Mutating a minibinder against ribosomal protein mL53

The target was large ribosomal subunit protein mL53, from Debaryomycetaceae.

Target sequence: MITKYFTHAVVRFHPFTEGARPARIFLQRLPSSTKIDCKVVTKPTDKQEIKVTFKDKHVMSVDPTTMNFEDMTDYFNVHSRKLRIQDAIQD

Starting minibinder: SKDERIENELFNLWSEGLDILKDALDNHLAGRPGLSVEEAVKIAKRIIKRGERIAKGQSKKAKRLARLEKKFLKTLIAIILALAAAH

Modelled complex:
Amino acid sequence: MITKYFTHAVVRFHPFTEGARPARIFLQRLPSSTKIDCKVVTKPTDKQEIKVTFKDKHVMSVDPTTMNFEDMTDYFNVHSRKLRIQDAIQD
Amino acid sequence: SKDERIENELFNLWSEGLDILKDALDNHLAGRPGLSVEEAVKIAKRIIKRGERIAKGQSKKAKRLARLEKKFLKTLIAIILALAAAH
């Protein structure tokens, strides 16, 4: 996962669901420069979410119960690669 | 690297704490023999303290992971004690 361009991550997950392990793996991969807001949710109706804000203020989010970590990587990398190309052009 | 090893150790402590608490609750609700909810809570509290010791003097990232682990396991302890008391 390309995390260089992340500025803020909001992580909401239910501890006993399929989303818990992907959410914890995601949290382990975040650089110290990324601000984290993490909440453990408990009701079946509570929203589970991994939301990323990039350096250009673009926002992307996923449901951690519907994707493994590799799928999340592919999803977030779409915008990270765009920003990496923009950095290369500016050099 | 040392930083990756510390981060993996903290992740493994999260997994151990989750597994112990979940197994004890499941056994309690099903009436199965095994580690009691009270004993599992004591172990999870020791896991939290161990995570804090491992992160002490380490990188900002390792310290952040230990704080997240503590928050996660403390929330689970509260939930599990409430569910066990309702049973």

Every structure and outcome here was computed, so the rankings reflect predictions and no affinity was measured.

The first mutant paired N8->Y with F11->D in the binder's first helix, and predicted binding was weaker than for the starting design. Binder N8 had made a hydrogen bond to target Q28, while F11 had rested against R21, R24, I25 and Q28 on a target helix. The mutant could not be placed on the target with confidence. Trading a broad ring for a small, charged side chain was a plausible cause, though the two mutations could not be separated. The starting design remained the incumbent, the best so far and the parent of the next mutant.

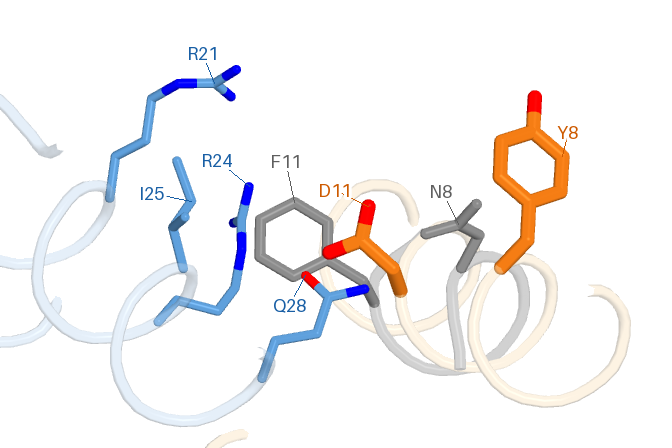
Binder N8->Y and F11->D beside target R21, R24, I25 and Q28, with old side chains in gray, new ones in orange and target residues in blue. Only one of the repeated predictions is pictured each time, with dashes for its possible hydrogen bonds; the text counts only contacts that most of the models share.

Next came F11->L alone, which was predicted to destabilize the complex greatly. Again there was no reliable model of the bound state. Leucine kept the position hydrophobic, so that property alone seemed insufficient. The flat phenylalanine ring probably covered target I25 and the long side chains of R21, R24 and Q28 in a way a smaller, branched group could not.

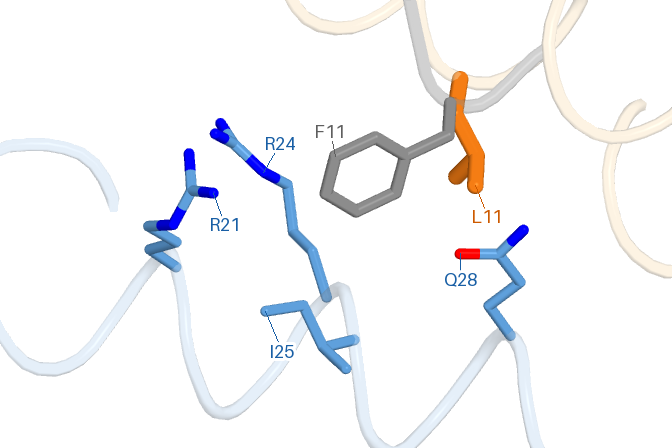
Binder F11->L with target R21, R24, I25 and Q28.

In the binder's third helix, I79->T left predicted binding about the same. Both side chains lay against T42 in a target loop. Threonine branches at the same carbon as isoleucine, which may have preserved the contact despite the added hydroxyl. The incumbent kept I79.

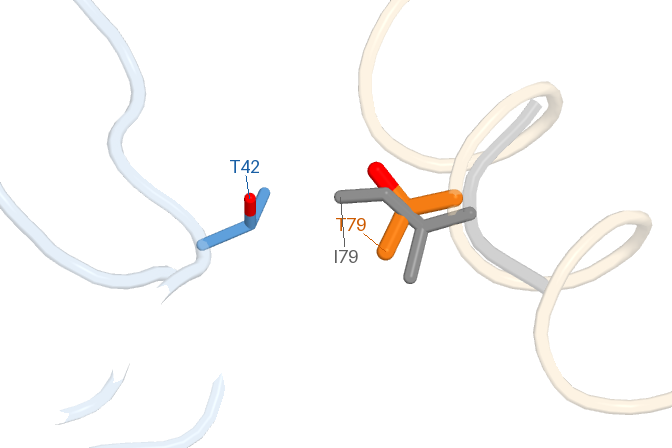
Binder I79->T next to target T42.

Back in the first helix, S15->Q made little difference to predicted stability. Glutamine retained serine's hydrogen bond to target R24 and also leaned against that residue. Elsewhere, the backbone of binder F11 gained a hydrogen bond to R24, while binder L68 lost contact with target L27 and C38. These changes may have offset each other, and the mutation was not kept.

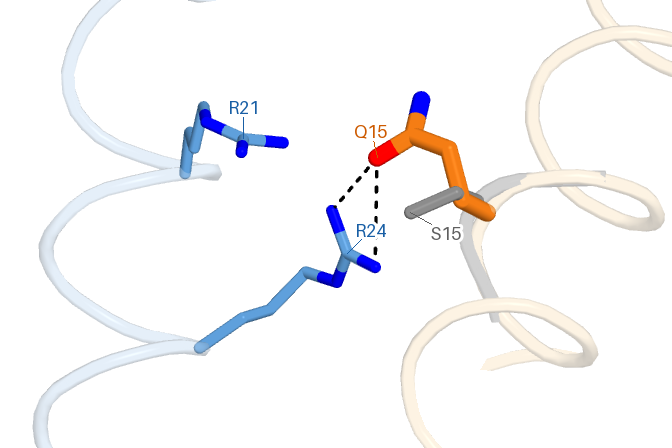
Binder S15->Q near target R21 and R24.

With W14->F, one position earlier, predicted binding was much stronger. The tryptophan had pressed against target R24, whereas the phenylalanine only grazed it. R24 now formed a salt bridge with binder E69, a hydrogen bond with the backbone of F11 and a contact with L18. In exchange, L18 left target F16, and binder L68 left target L27 and C38. The bulky indole had perhaps kept the arginine from settling among better partners, including one of opposite charge. This mutant became the incumbent.

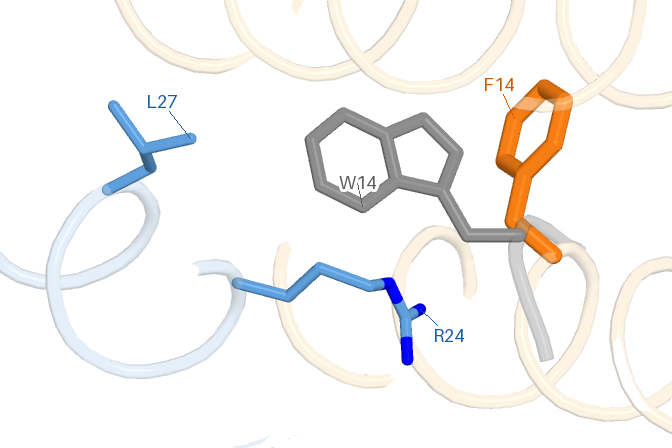
Binder W14->F with target R24 and L27.

Combining E7->K in the first helix with L76->E in the third was predicted to destabilize the complex relative to the new incumbent. Binder position 7 hardly reached target Q28 in either form. L76 had covered P15 and F16 in a target loop, but glutamate kept only the F16 contact, and binder K61 lost its hydrogen bond to the backbone of Q28. A charge beside two nonpolar rings was a likely liability, although neither mutation was tested alone. Both were dropped.

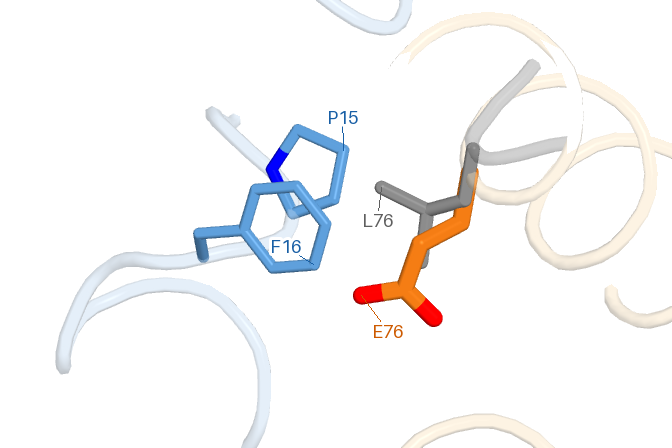
Binder L76->E beside target P15 and F16.

The next mutant carried F11->S and F72->Y, and its predicted binding was far weaker. In the incumbent, F72 reached from the third helix to target F13, R24, L27, C38 and V40, a mostly hydrophobic patch where strands meet a helix. The mutant had no dependable bound arrangement. Serine removed the ring at position 11, and tyrosine may have pushed a hydroxyl into nonpolar surroundings. Either or both could have been responsible.

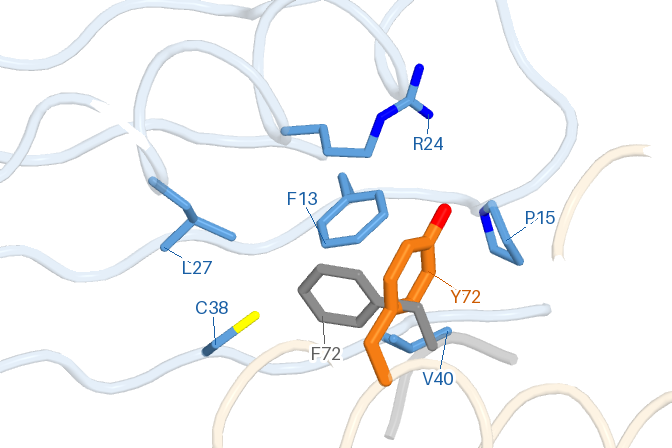
Binder F72->Y among target F13, P15, R24, L27, C38 and V40.

E7->W, on its own, weakened predicted binding. Tryptophan lay against target Q28, which the glutamate had only brushed, so a fuller contact did not make a better design. The contacts did not explain the decline, and E7 stayed.

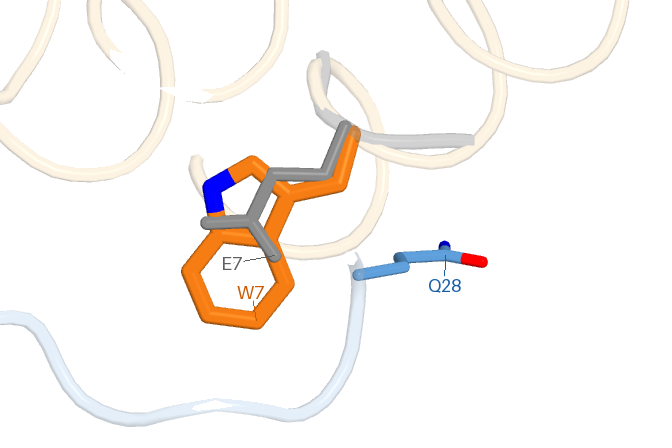
Binder E7->W next to target Q28.

For T75->I, in the third helix, the predicted stability of the complex was essentially unchanged. Threonine and isoleucine both met V40 on a target strand. The more hydrophobic side chain found no additional partner and was not adopted.

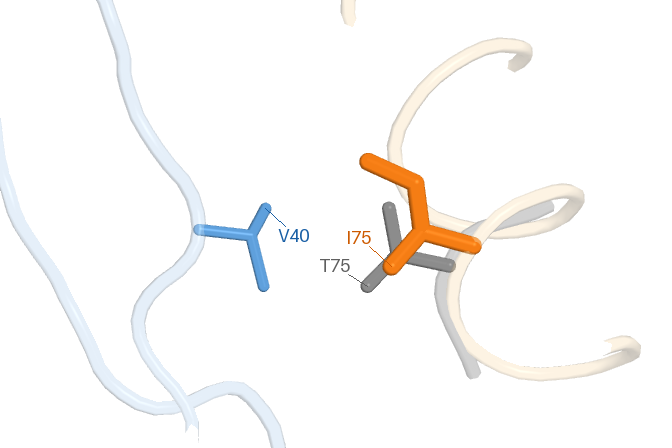
Binder T75->I next to target V40.

Two more third-helix mutations, R64->Q and I80->N, together left predicted binding level with the incumbent. R64 had hydrogen-bonded to the target backbone at L30, P31 and T34 and rested on I36, while glutamine only skimmed S32 and I36. Asparagine likewise kept little of I80's contact with target F16. Meanwhile binder K61 moved its hydrogen bonding from the backbone of Q28 to those of L27 and L30, and lay against Q28. The lysine may have compensated for the missing arginine. Neither mutation was carried forward.

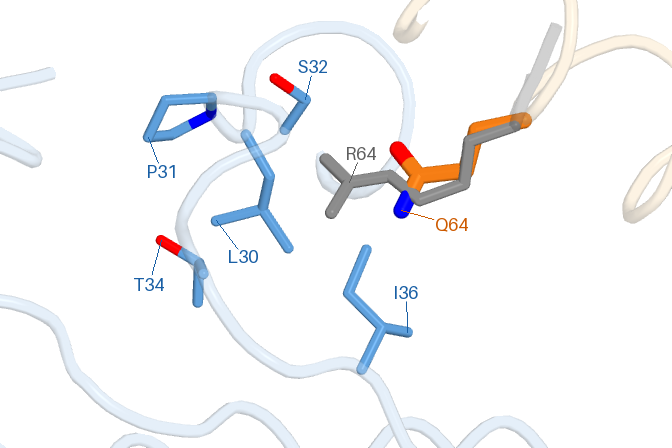
Binder R64->Q with target L30, P31, S32, T34 and I36.

T75->A was predicted neither to stabilize nor to destabilize the complex appreciably. Even alanine reached target V40. With three different side chains faring alike, binder position 75 appeared undemanding, and the threonine remained.

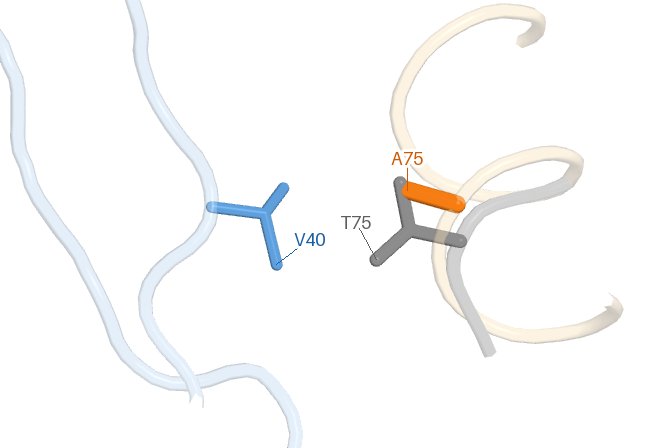
Binder T75->A next to target V40.

Predicted binding fell sharply with F72->D. No convincing complex emerged, so there were no new contacts to inspect. Aspartate would have had to shed water to sit among target F13, L27, C38 and V40, and nearby R24 apparently could not offset that cost. This single mutation suggested that binder position 72 needed a nonpolar side chain.

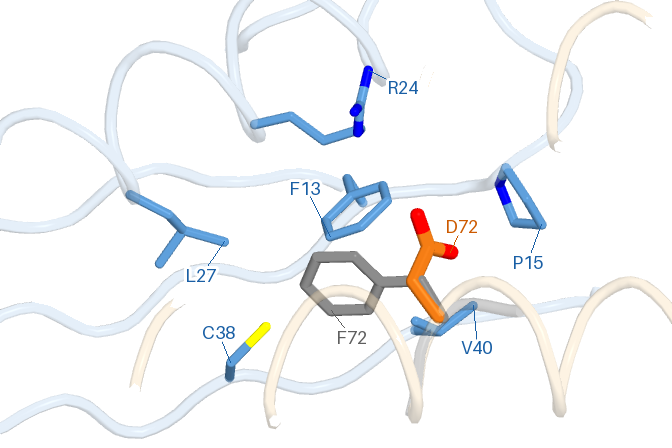
Binder F72->D among target F13, P15, R24, L27, C38 and V40.

The pair E7->D and K61->E produced no real shift in predicted binding. Aspartate made fuller contact with target Q28. At binder position 61, the lysine's hydrogen bond to the Q28 backbone gave way to glutamate contacts with target P31 and S32, including hydrogen bonds to the serine's side chain and backbone. That stretch of the target offers both donors and acceptors, which may explain why a charge reversal was tolerated. The incumbent stood.

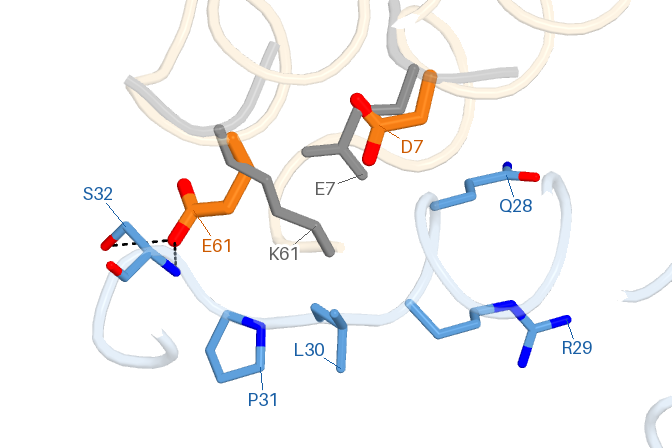
Binder E7->D and K61->E along target Q28, R29, L30, P31 and S32.

F72->I and I80->V, made together, were predicted to stabilize the complex substantially. In this model isoleucine kept target F13 and R24 from the phenylalanine's wider set of partners, and valine had no consistent contact where I80 had met F16. Binder L68 regained target C38, and I79 reached P15. Two smaller hydrophobic side chains may have let the third helix seat more comfortably, but neither could be credited alone. Both joined W14->F in the new incumbent.

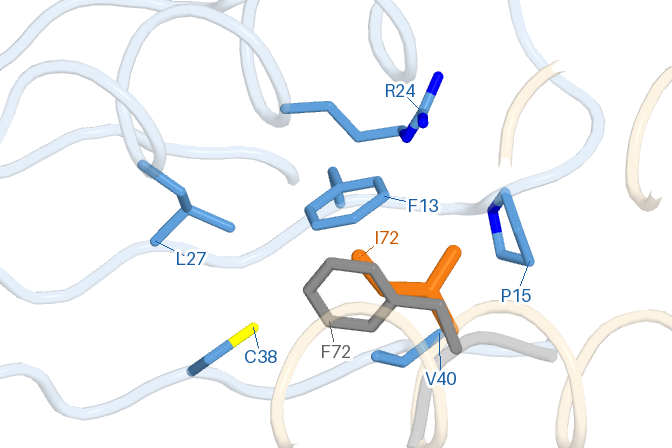
Binder F72->I among target F13, P15, R24, L27, C38 and V40.

On that background, E7->P with L76->R gave weaker predicted binding. Binder position 7 stayed at the fringe of target Q28. Arginine kept leucine's contacts with target P15 and F16 and even added a hydrogen bond to the P15 backbone, so lost contacts were not the explanation. Proline may have strained the first helix, or the large charged side chain may have suited the nonpolar loop residues poorly. The pair was discarded.

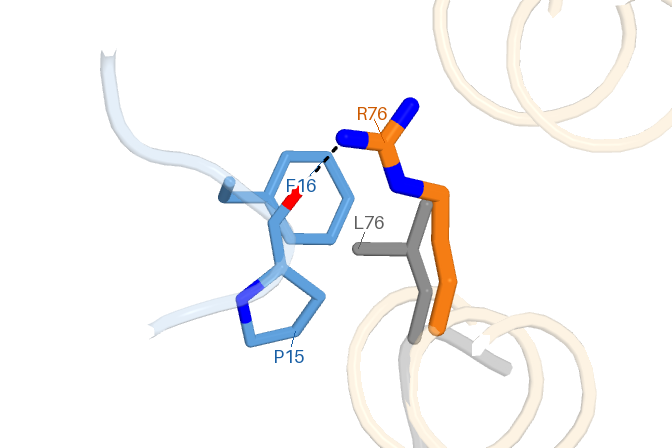
Binder L76->R beside target P15 and F16.

L76->A was predicted to stabilize the complex. Alanine still touched target P15 and F16, binder L21 took over from L25 against F16, and I79 gained target H14. A methyl group plausibly gave the loop room to nestle against the binder, without the bulk and charge of glutamate or arginine. The mutation was kept.

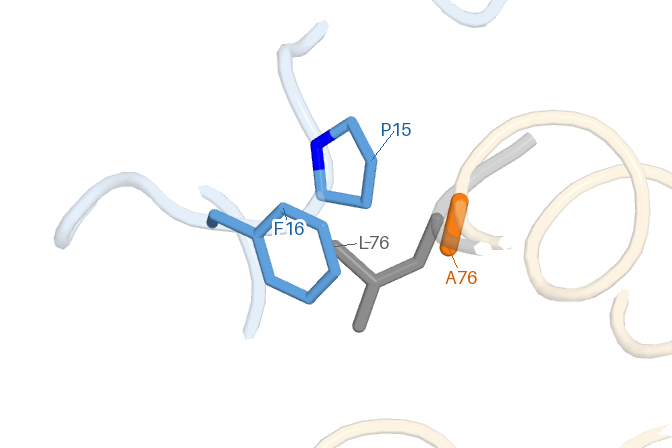
Binder L76->A beside target P15 and F16.

That mutant was the best overall. It carried W14->F, F72->I, L76->A and I80->V, had a confidently modelled interface, and was predicted to bind far more strongly than the starting design.

Final minibinder: SKDERIENELFNLFSEGLDILKDALDNHLAGRPGLSVEEAVKIAKRIIKRGERIAKGQSKKAKRLARLEKKILKTAIAIVLALAAAH

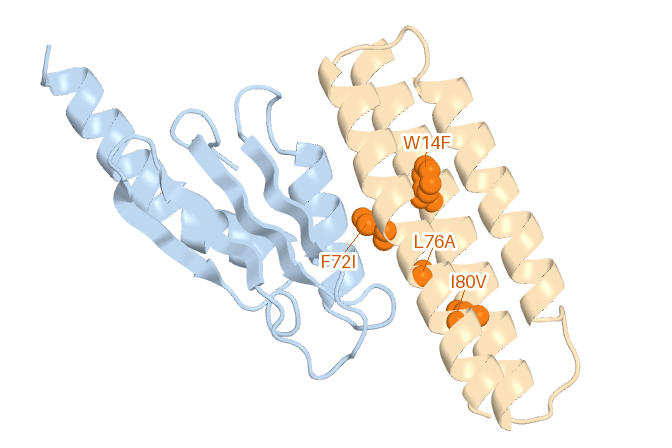
The final complex, with the target in pale blue, the binder in pale orange and the side chains from W14->F, F72->I, L76->A and I80->V as orange spheres.

Against this target, the predictions favored two hydrophobic anchors on the binder. One was a phenylalanine at position 11, spread across target R21, R24, I25 and Q28, where even leucine was a poor substitute. The other was a nonpolar residue at 72, best as isoleucine alongside V80. In the final model I72 met target F13, R24 and V40, and V80 touched F16. Nearby, less bulk was preferred: phenylalanine at 14, with target R24 engaging binder S15, L18 and E69, and alanine at 76, with L21, K22 and I79 gathered around the target's H14 to F16 loop.

Binder K61, R64 and K71 supplied hydrogen bonds to the target backbone, although 61 and 64 tolerated the replacements tried, as did 15, 75 and 79. The predictions argued against removing the ring at 11, placing aspartate at 72 or putting tryptophan at 7. They also disfavored charge at 76, with less certainty because it always came with a second mutation.